# Fitting a helical minibinder to a metallo-beta-lactamase domain

The surface this binder covers is a patch of largely hydrophobic beta strands, with leucines, an isoleucine, a phenylalanine and a tryptophan bordered by loops rich in charged residues and prolines. It belongs to a metallo-beta-lactamase domain-containing protein from Enterobacteriaceae, and our 73-residue minibinder lays three helices across it.

Target sequence: MITLCKACGTSYEIADTHPTHCPICEDERQYVPASGQQWVDFDALRASHTNKWQQHDDSLLSFRTVPDFAIDQRAFILRTPEGNILWDCIPTLDDATKTLIHSLGGLKAIAISHPHYYSTMQDWAAEFNAPHLPS

Starting binder: GNVEELFELLFEIMERIARKTGDPELLEILEERFMGSEMYMESYEEDEKNREEVRNLFEKIKRFYEAMKEDFN

A model of the two together, with the target as the first chain:
């Protein structure tokens, strides 16, 4: 079962119960609400959320989760003849997103600009067999 | 380091695209993203394998960028 921190969107694979703490949020201590940590199951998230895509140019796409989830991040795909580069990740790596990106030719690499994407980027790297940078 | 140079190159490419499209909201998103990444890159410590992978990616993206600039001439 995959569960996600509602504050930062970091995913955790757990057997029985969600973590009491989100290590990413606690390490930075910026996003945990005063009422405490909240969690959502990935299956529940994908039932009520989807990724909205926007094409900015022949070479540049972006997508974000709607309605807003966690820190409301947007990811970018830069298309090049050498391969597609993903700039940052979002937690909603659902089946439709997997299918669409594979149809675009997959990913050559994943560039991550902030530690909040750390756990999520591993899920994306595994799906597309792409190195993430920084590692 | 090399990671910082890669992100600067990616930002420069995407900024050029955003200016071409005339989309000021896209430009703001990209600028905020780049500024947020600078502190993270300063604390990042690389090993030799990571440096090689970053360098190879940088060179591929740089070739793409130079070709893109020539299409505008």
């Amino acid at each position: 079962m995959i569960t996600l921190c509602k504050a930062c969107g970091t995913s955790y694979e757990i057997a029985d119960t969600h973590p009491t703490h989100c290590p990413i949020c606690e390490d930075e201590r910026q996003y945990v609400p005063a009422s405490g940590q909240q969690w959502v199951d990935f299956d529940a998230l994908r039932a009520s959320h989807t990724n909205k895509w926007q094409q900015h140019d022949d070479s540049l796409l972006s997508f974000r989760t709607v309605p807003d989830f966690a820190i409301d991040q947007r990811a970018f795909i830069l298309r090049t003849p050498e391969g597609n580069i993903l700039w940052d990740c979002i937690p909603t790596l659902d089946d439709a997103t997997k299918t669409l990106i594979h149809s675009l030719g997959g990913l050559k690499a994943i560039a991550i600009s902030h530690p909040h994407y750390y756990s999520t980027m591993q899920d994306w790297a595994a799906e597309f067999n792409a190195p993430h940078l920084p590692s | 380091g090399n990671v910082e140079e890669l992100f600067e190159l990616l930002f420069e490419i995407m900024e050029r695209i955003a200016r071409k499209t005339g989309d000021p909201e896209l430009l703001e998103i990209l600028e905020e993203r780049f500024m947020g990444s600078e502190m993270y890159m300063e604390s990042y410590e690389e090993d030799e394998k990571n440096r090689e992978e970053v360098r190879n990616l940088f060179e591929k993206i740089k070739r793409f960028y130079e070709a893109m600039k020539e299409d505008f001439n």

Every structure and every effect on binding described here comes from computation, not experiment.

At the start, helix 1 of the binder rests on target strand residues including L60, L78, W87 and A111. Helix 2 runs past the target's F76 and D88 toward H114, and helix 3 meets its T80, E82, I85 and L133. Each mutant is made from, and compared with, the working design: the best sequence so far.

## 1. R33W

The R33W mutant's predicted affinity for the target decreases. In helix 2, the binder's R33 forms a salt bridge with target D88, hydrogen-bonds to the backbone of R74 and lies against W87 and S113.

Tryptophan still touches target W87 and can hydrogen-bond to D88, but the charge pairing and the backbone bond disappear. Binder V54 also loses touch with target L133. The site probably suits arginine because its flexible, positive side chain can serve several polar partners at once. R33 stays.

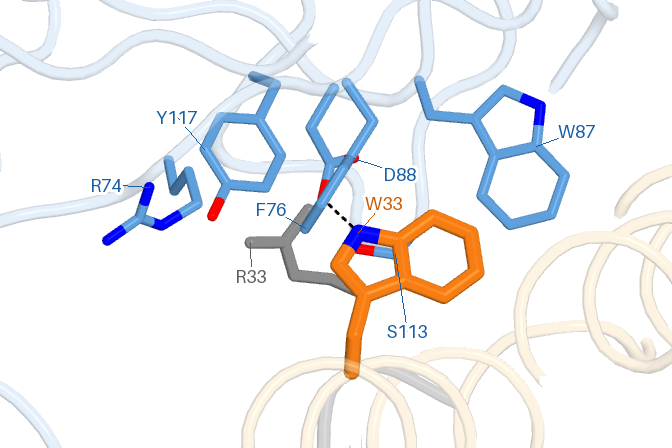
R33W, with the old side chain in gray, the new one in orange and target residues, including R74, W87 and D88, in blue. Here and below, any dashes link polar atoms that lie close in one sampled model; some don't hold up in repeat predictions, and the text doesn't count them.

## 2. R33Y, N50S and F64S

On this prediction, R33Y, N50S and F64S together would make binding weaker. The binder's Y33 keeps the hydrogen bond to the target's R74 backbone, but meets D88 without a salt bridge. In helix 3, S50 loses a faint contact with target L133 and S135, while S64 gives up target T80, stays against P81 and hydrogen-bonds to E82.

The whole binder also shifts. Losing the arginine's charge is again a plausible cost, though the three effects cannot be separated. None is kept.

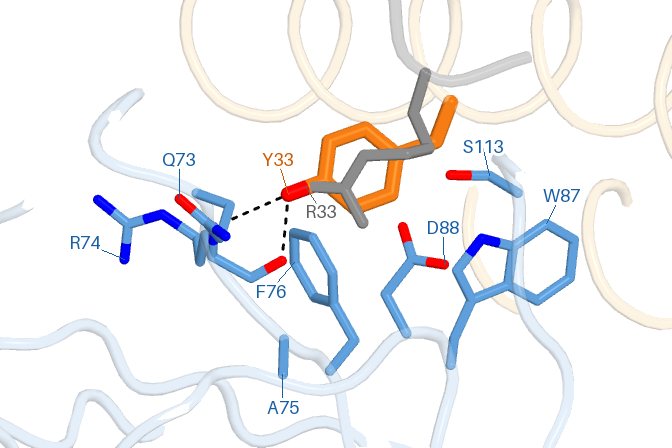
R33Y among target residues including R74, F76, W87 and D88.

## 3. F7V, Y40F and E53D

Combining F7V, Y40F and E53D weakens predicted affinity. In helix 1, F7 reaches target A111, I112 and S113, whereas the smaller valine touches W87 instead. In helix 2, Y40 lies against target H114, P115 and P134, of which phenylalanine retains only P115. Binder position 53 has no lasting contact with either acidic side chain.

New contacts, from binder V3 to target P134 and between the backbones of binder S37 and target S113, apparently fail to offset the lost aromatic packing. The working design is unchanged.

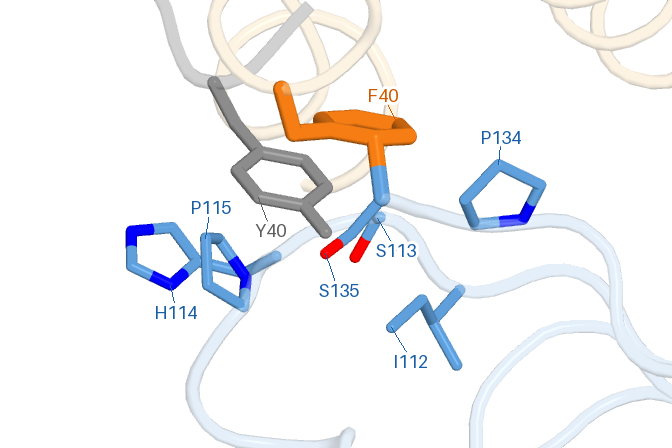
Y40F beside target residues including H114, P115 and P134.

## 4. L10V

If L10V is introduced, the expected result is essentially no change in binding. L10, in helix 1, leans on target W87. Valine keeps that contact and adds target I85, while binder Y40 slips off target P115. A smaller aliphatic side chain seems adequate here, but without a clear gain, L10 stays.

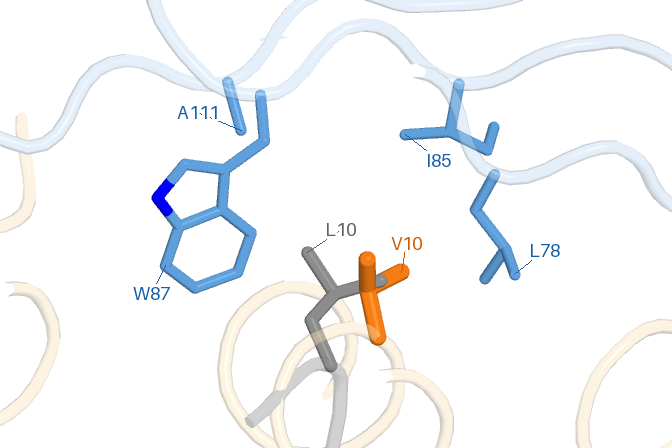
L10V with target L78, I85, W87 and A111.

## 5. D23E, R33Y and Y40R

The computed affinity of the D23E, R33Y and Y40R mutant falls sharply. The binder cannot be placed reliably on the target, so there are no new contacts to interpret.

In the working design, the loop residue D23 only grazes target H56, whereas R33 pairs with target D88 and Y40 covers target H114 and P134. Replacing both helix 2 residues at once may remove too much support. The mutant is set aside.

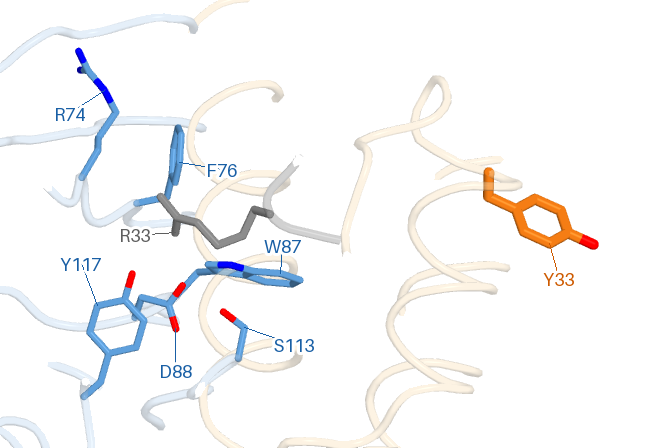
R33Y, overlaid on the earlier design's pose, with target residues including R74, W87 and D88.

## 6. E53L

On this prediction, E53L would make binding stronger. E53, in helix 3, has no consistent partner on the target, but leucine settles against target P131. Nearby, binder Y44 gains a hydrogen bond to the backbone of target I112 and binder N50 closes on target L133, although binder R33 loses contact with target W87.

A proline ring offers a nonpolar surface, which likely suits leucine better than a carboxylate that prefers water. E53L joins the working design.

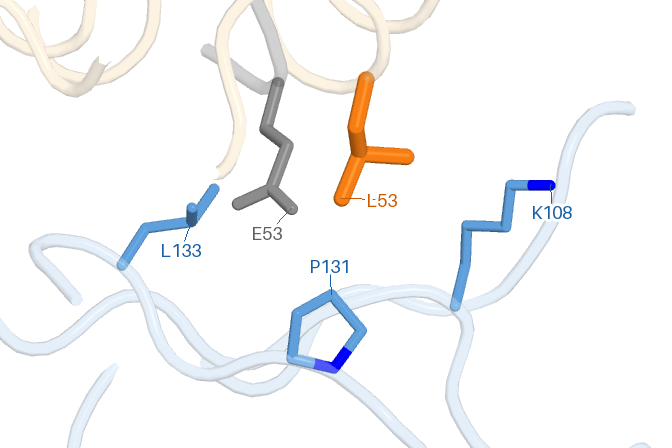
E53L with target K108, P131 and L133.

## 7. G36Q

G36Q leaves predicted affinity about where it is. G36, in helix 2, barely reaches target H114, and the much longer glutamine only brushes H114 and Y117. The salt bridge from binder K20 to target D57 and the bond from binder Y44 to target I112 drop out, with no evident penalty. Glutamine seems to bury too little surface to help, and G36 is retained.

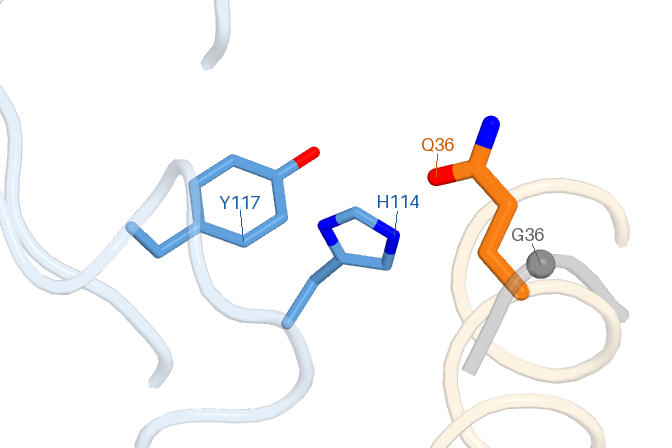
G36Q near target H114 and Y117.

## 8. L26W

With L26W, the predicted verdict is a large impairment of binding. L26, in helix 2, fits against target H56 and F76. Tryptophan keeps H56 but trades F76 for target L60, and the binder changes position.

Helix 1 picks up contacts with target I85, L78 and L60, while its F7 comes away from target I112, L133 and P134. The likely explanation is that the indole is too bulky for this spot and displaces packing elsewhere. L26 stays.

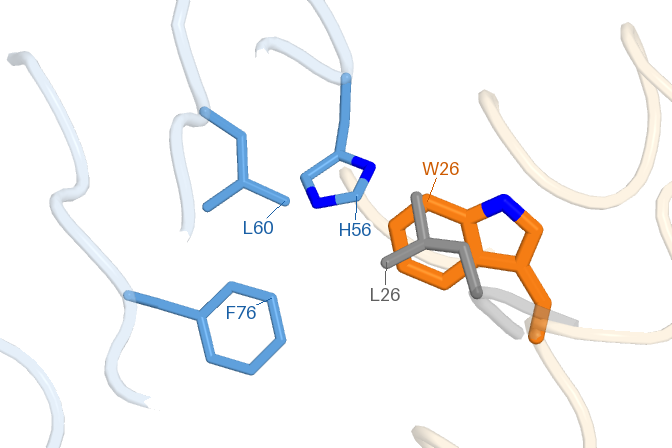
L26W with target H56, L60 and F76.

## 9. I13V

The I13V mutant's modelled affinity is maintained. Both side chains reach target L78 from helix 1, so isoleucine's extra carbon appears dispensable. Helix 2 gains contacts with target R74 and W87, while helix 1 loses some with W87, L133 and P134, and these changes may roughly cancel. The working design keeps I13.

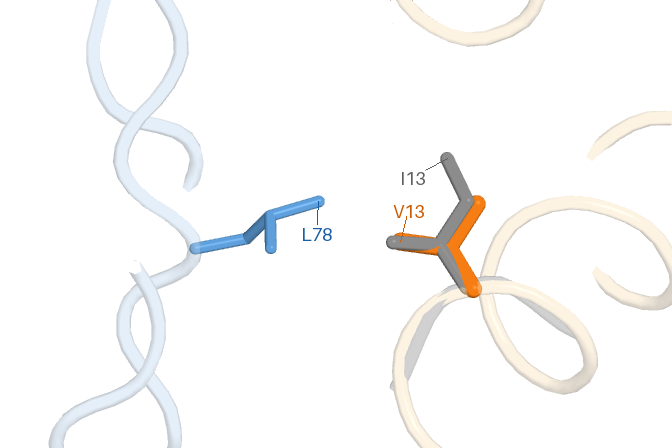
I13V next to target L78.

## 10. L6F, I29E and K60I

Together, L6F, I29E and K60I are predicted to make binding stronger. In helix 1, L6 hardly reaches target L133, while phenylalanine rests on both A111 and L133. In helix 2, I29E exchanges a hydrophobic contact with target F76 for a salt bridge to target R74.

In helix 3, K60I gives up a salt bridge with target E82, but isoleucine lies against both E82 and K108, and a positive charge is removed from beside that target lysine. Binder L30 and R33 also gain contact with target W87, although F7 loses some packing and R33 loses a hydrogen bond to target Y117.

Each mutation makes chemical sense, but none can be credited alone. All three are carried forward.

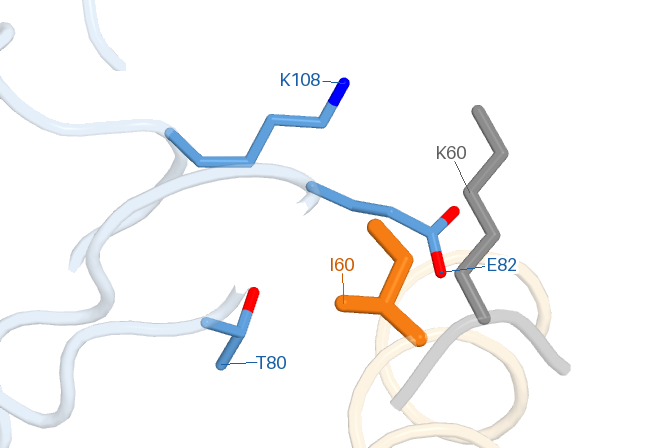
K60I with target T80, E82 and K108.

## 11. F34Y

F34Y leaves computed affinity as it is. Neither ring at this helix 2 position makes a lasting contact with the target, so the added hydroxyl presumably has nothing to engage there. F34 stays.

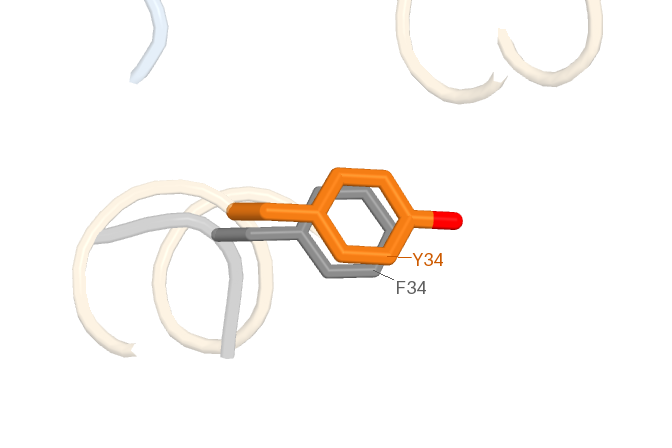
F34Y, with no target residue close enough to be drawn.

## 12. G36S, K49L and F64H

If G36S, K49L and F64H are introduced, no real change in binding is expected. The binder's S36 skims target S113 instead of H114, and position 49, in helix 3, remains at the fringe of target S135. Histidine at binder position 64 preserves phenylalanine's contacts with target L78 and T80, but not S59.

Binder F6 loses target A111, and F7 loses target I112 and S113. The contacts do not explain why this costs so little. None of the three is adopted.

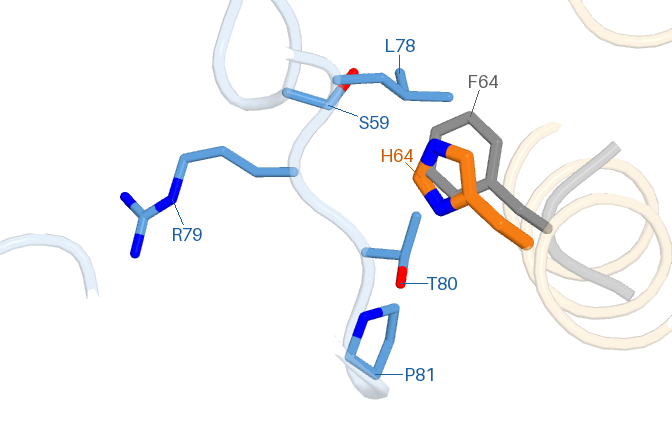
F64H among target residues including S59, L78 and T80.

## 13. K49R, L57F and F64L

The predicted affinity of the K49R, L57F and F64L mutant holds steady. All three lie in helix 3. R49, like the lysine, only grazes target S135, and L64 keeps target L78 and T80 while swapping S59 for P81. Where binder L57 touches target A109, phenylalanine spreads across A109 to A111 and P131 to L133.

Other contacts appear too, but binder Y40 loses its hydrogen bond to target E28 and binder L53 loses target H132. A broader footprint does not guarantee a better prediction, and the working design stays as it is.

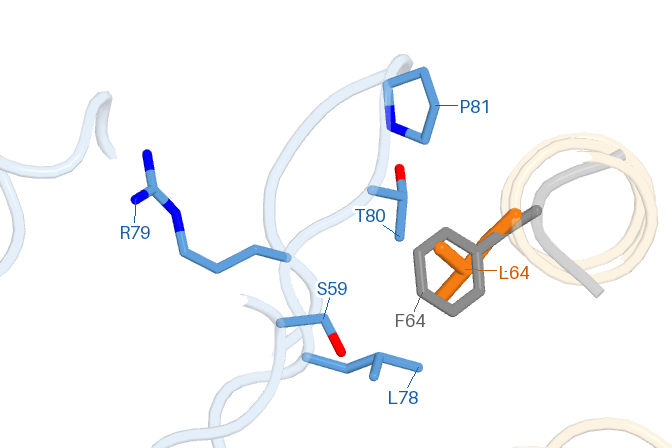
F64L among target residues including L78, T80 and P81.

## 14. G36Q

On this prediction, G36Q, now in a binder carrying F6, E29 and I60, would make binding no different. Glycine sits just within reach of target H114, and glutamine makes only glancing contact with S113, H114 and Y117. This agrees with the earlier glutamine and serine mutants and suggests a peripheral position. G36 stays.

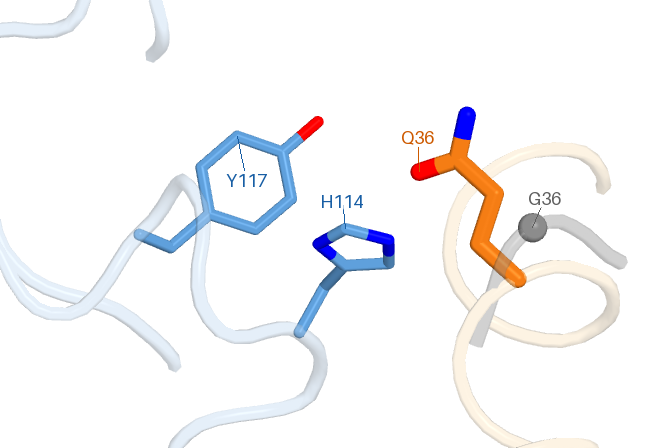
G36Q alongside target H114 and Y117.

## 15. F7Y

F7Y leaves modelled affinity essentially unchanged. Tyrosine keeps this helix 1 position against target A111, I112 and L133, loses S113 and adds a hydrogen bond to the I112 backbone. That bond may only repay the cost of taking a hydroxyl out of water. F7 is retained.

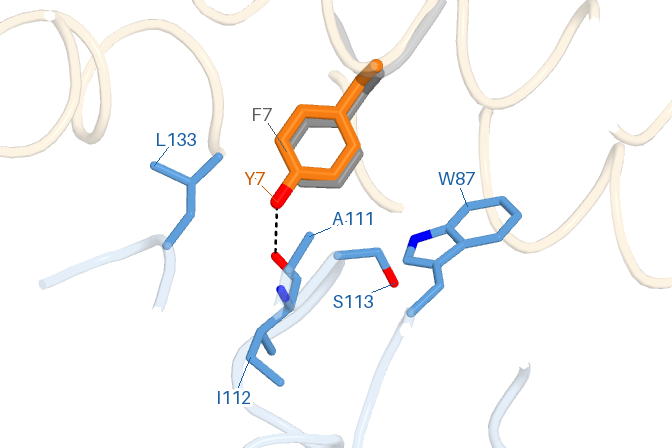
F7Y with target residues including A111, I112, S113 and L133.

## 16. D23A, E29Y and N50S

If D23A, E29Y and N50S are introduced, binding is predicted to be severely impaired. No dependable bound arrangement emerges, so only the old contacts offer clues.

Binder D23 is marginal to target H56, but E29 pairs with target R74. Binder N50 now lies against target L133 and P134 and hydrogen-bonds to both the backbone and side chain of S135. Disrupting these polar contacts on separate helices could explain the result, though no mutation is isolated. None is kept.

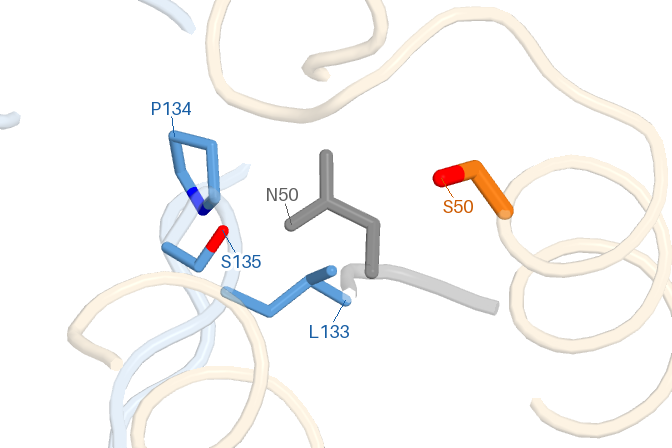
N50S, overlaid on the earlier design's pose, with target L133, P134 and S135.

## The final design

The best design overall carries L6F, I29E, E53L and K60I. It is predicted to bind far better than the starting binder, and its interface is modelled with confidence.

Final binder: GNVEEFFELLFEIMERIARKTGDPELLEELEERFMGSEMYMESYEEDEKNRELVRNLFEIIKRFYEAMKEDFN

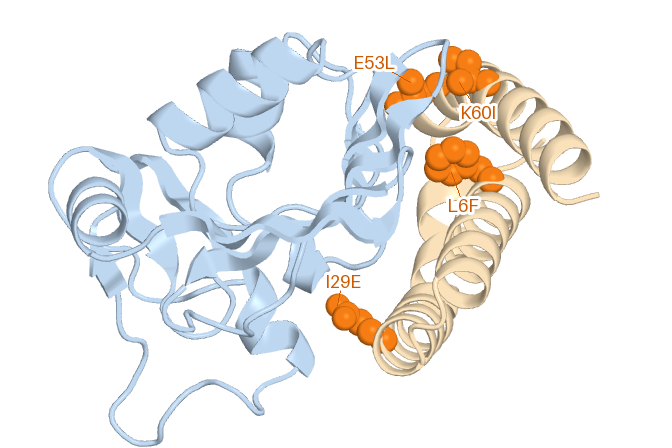
The final complex, with the target in pale blue, the binder in pale orange and the side chains that differ from the start as orange spheres.

## What this target wants from a binder

The predictions favor hydrophobic cover for the strands. Binder L10, I13, M14, I17, L26 and L30 spread over target L60, F76, L78 and W87, while aromatic rings at binder positions 6 and 7 meet target A111 and L133. Leucine at binder position 53, against target P131, gives the only gain traced to a single mutation. Isoleucine at 60 is favored as part of a group with F6 and E29.

Around that core, they favor matched polar partners: arginine at binder position 33 for target D88 and the R74 backbone and, on evidence from combined mutations, glutamate at 29 for target R74, tyrosine at 40 near target E28 and H114, and asparagine at 50 for target S135.

They argue against tryptophan at binder position 26, aromatic replacements for R33 and, less certainly, shrinking F7. Valine at 10 or 13, tyrosine at 7 or 34 and glutamine at 36 are tolerated, but bring no predicted gain.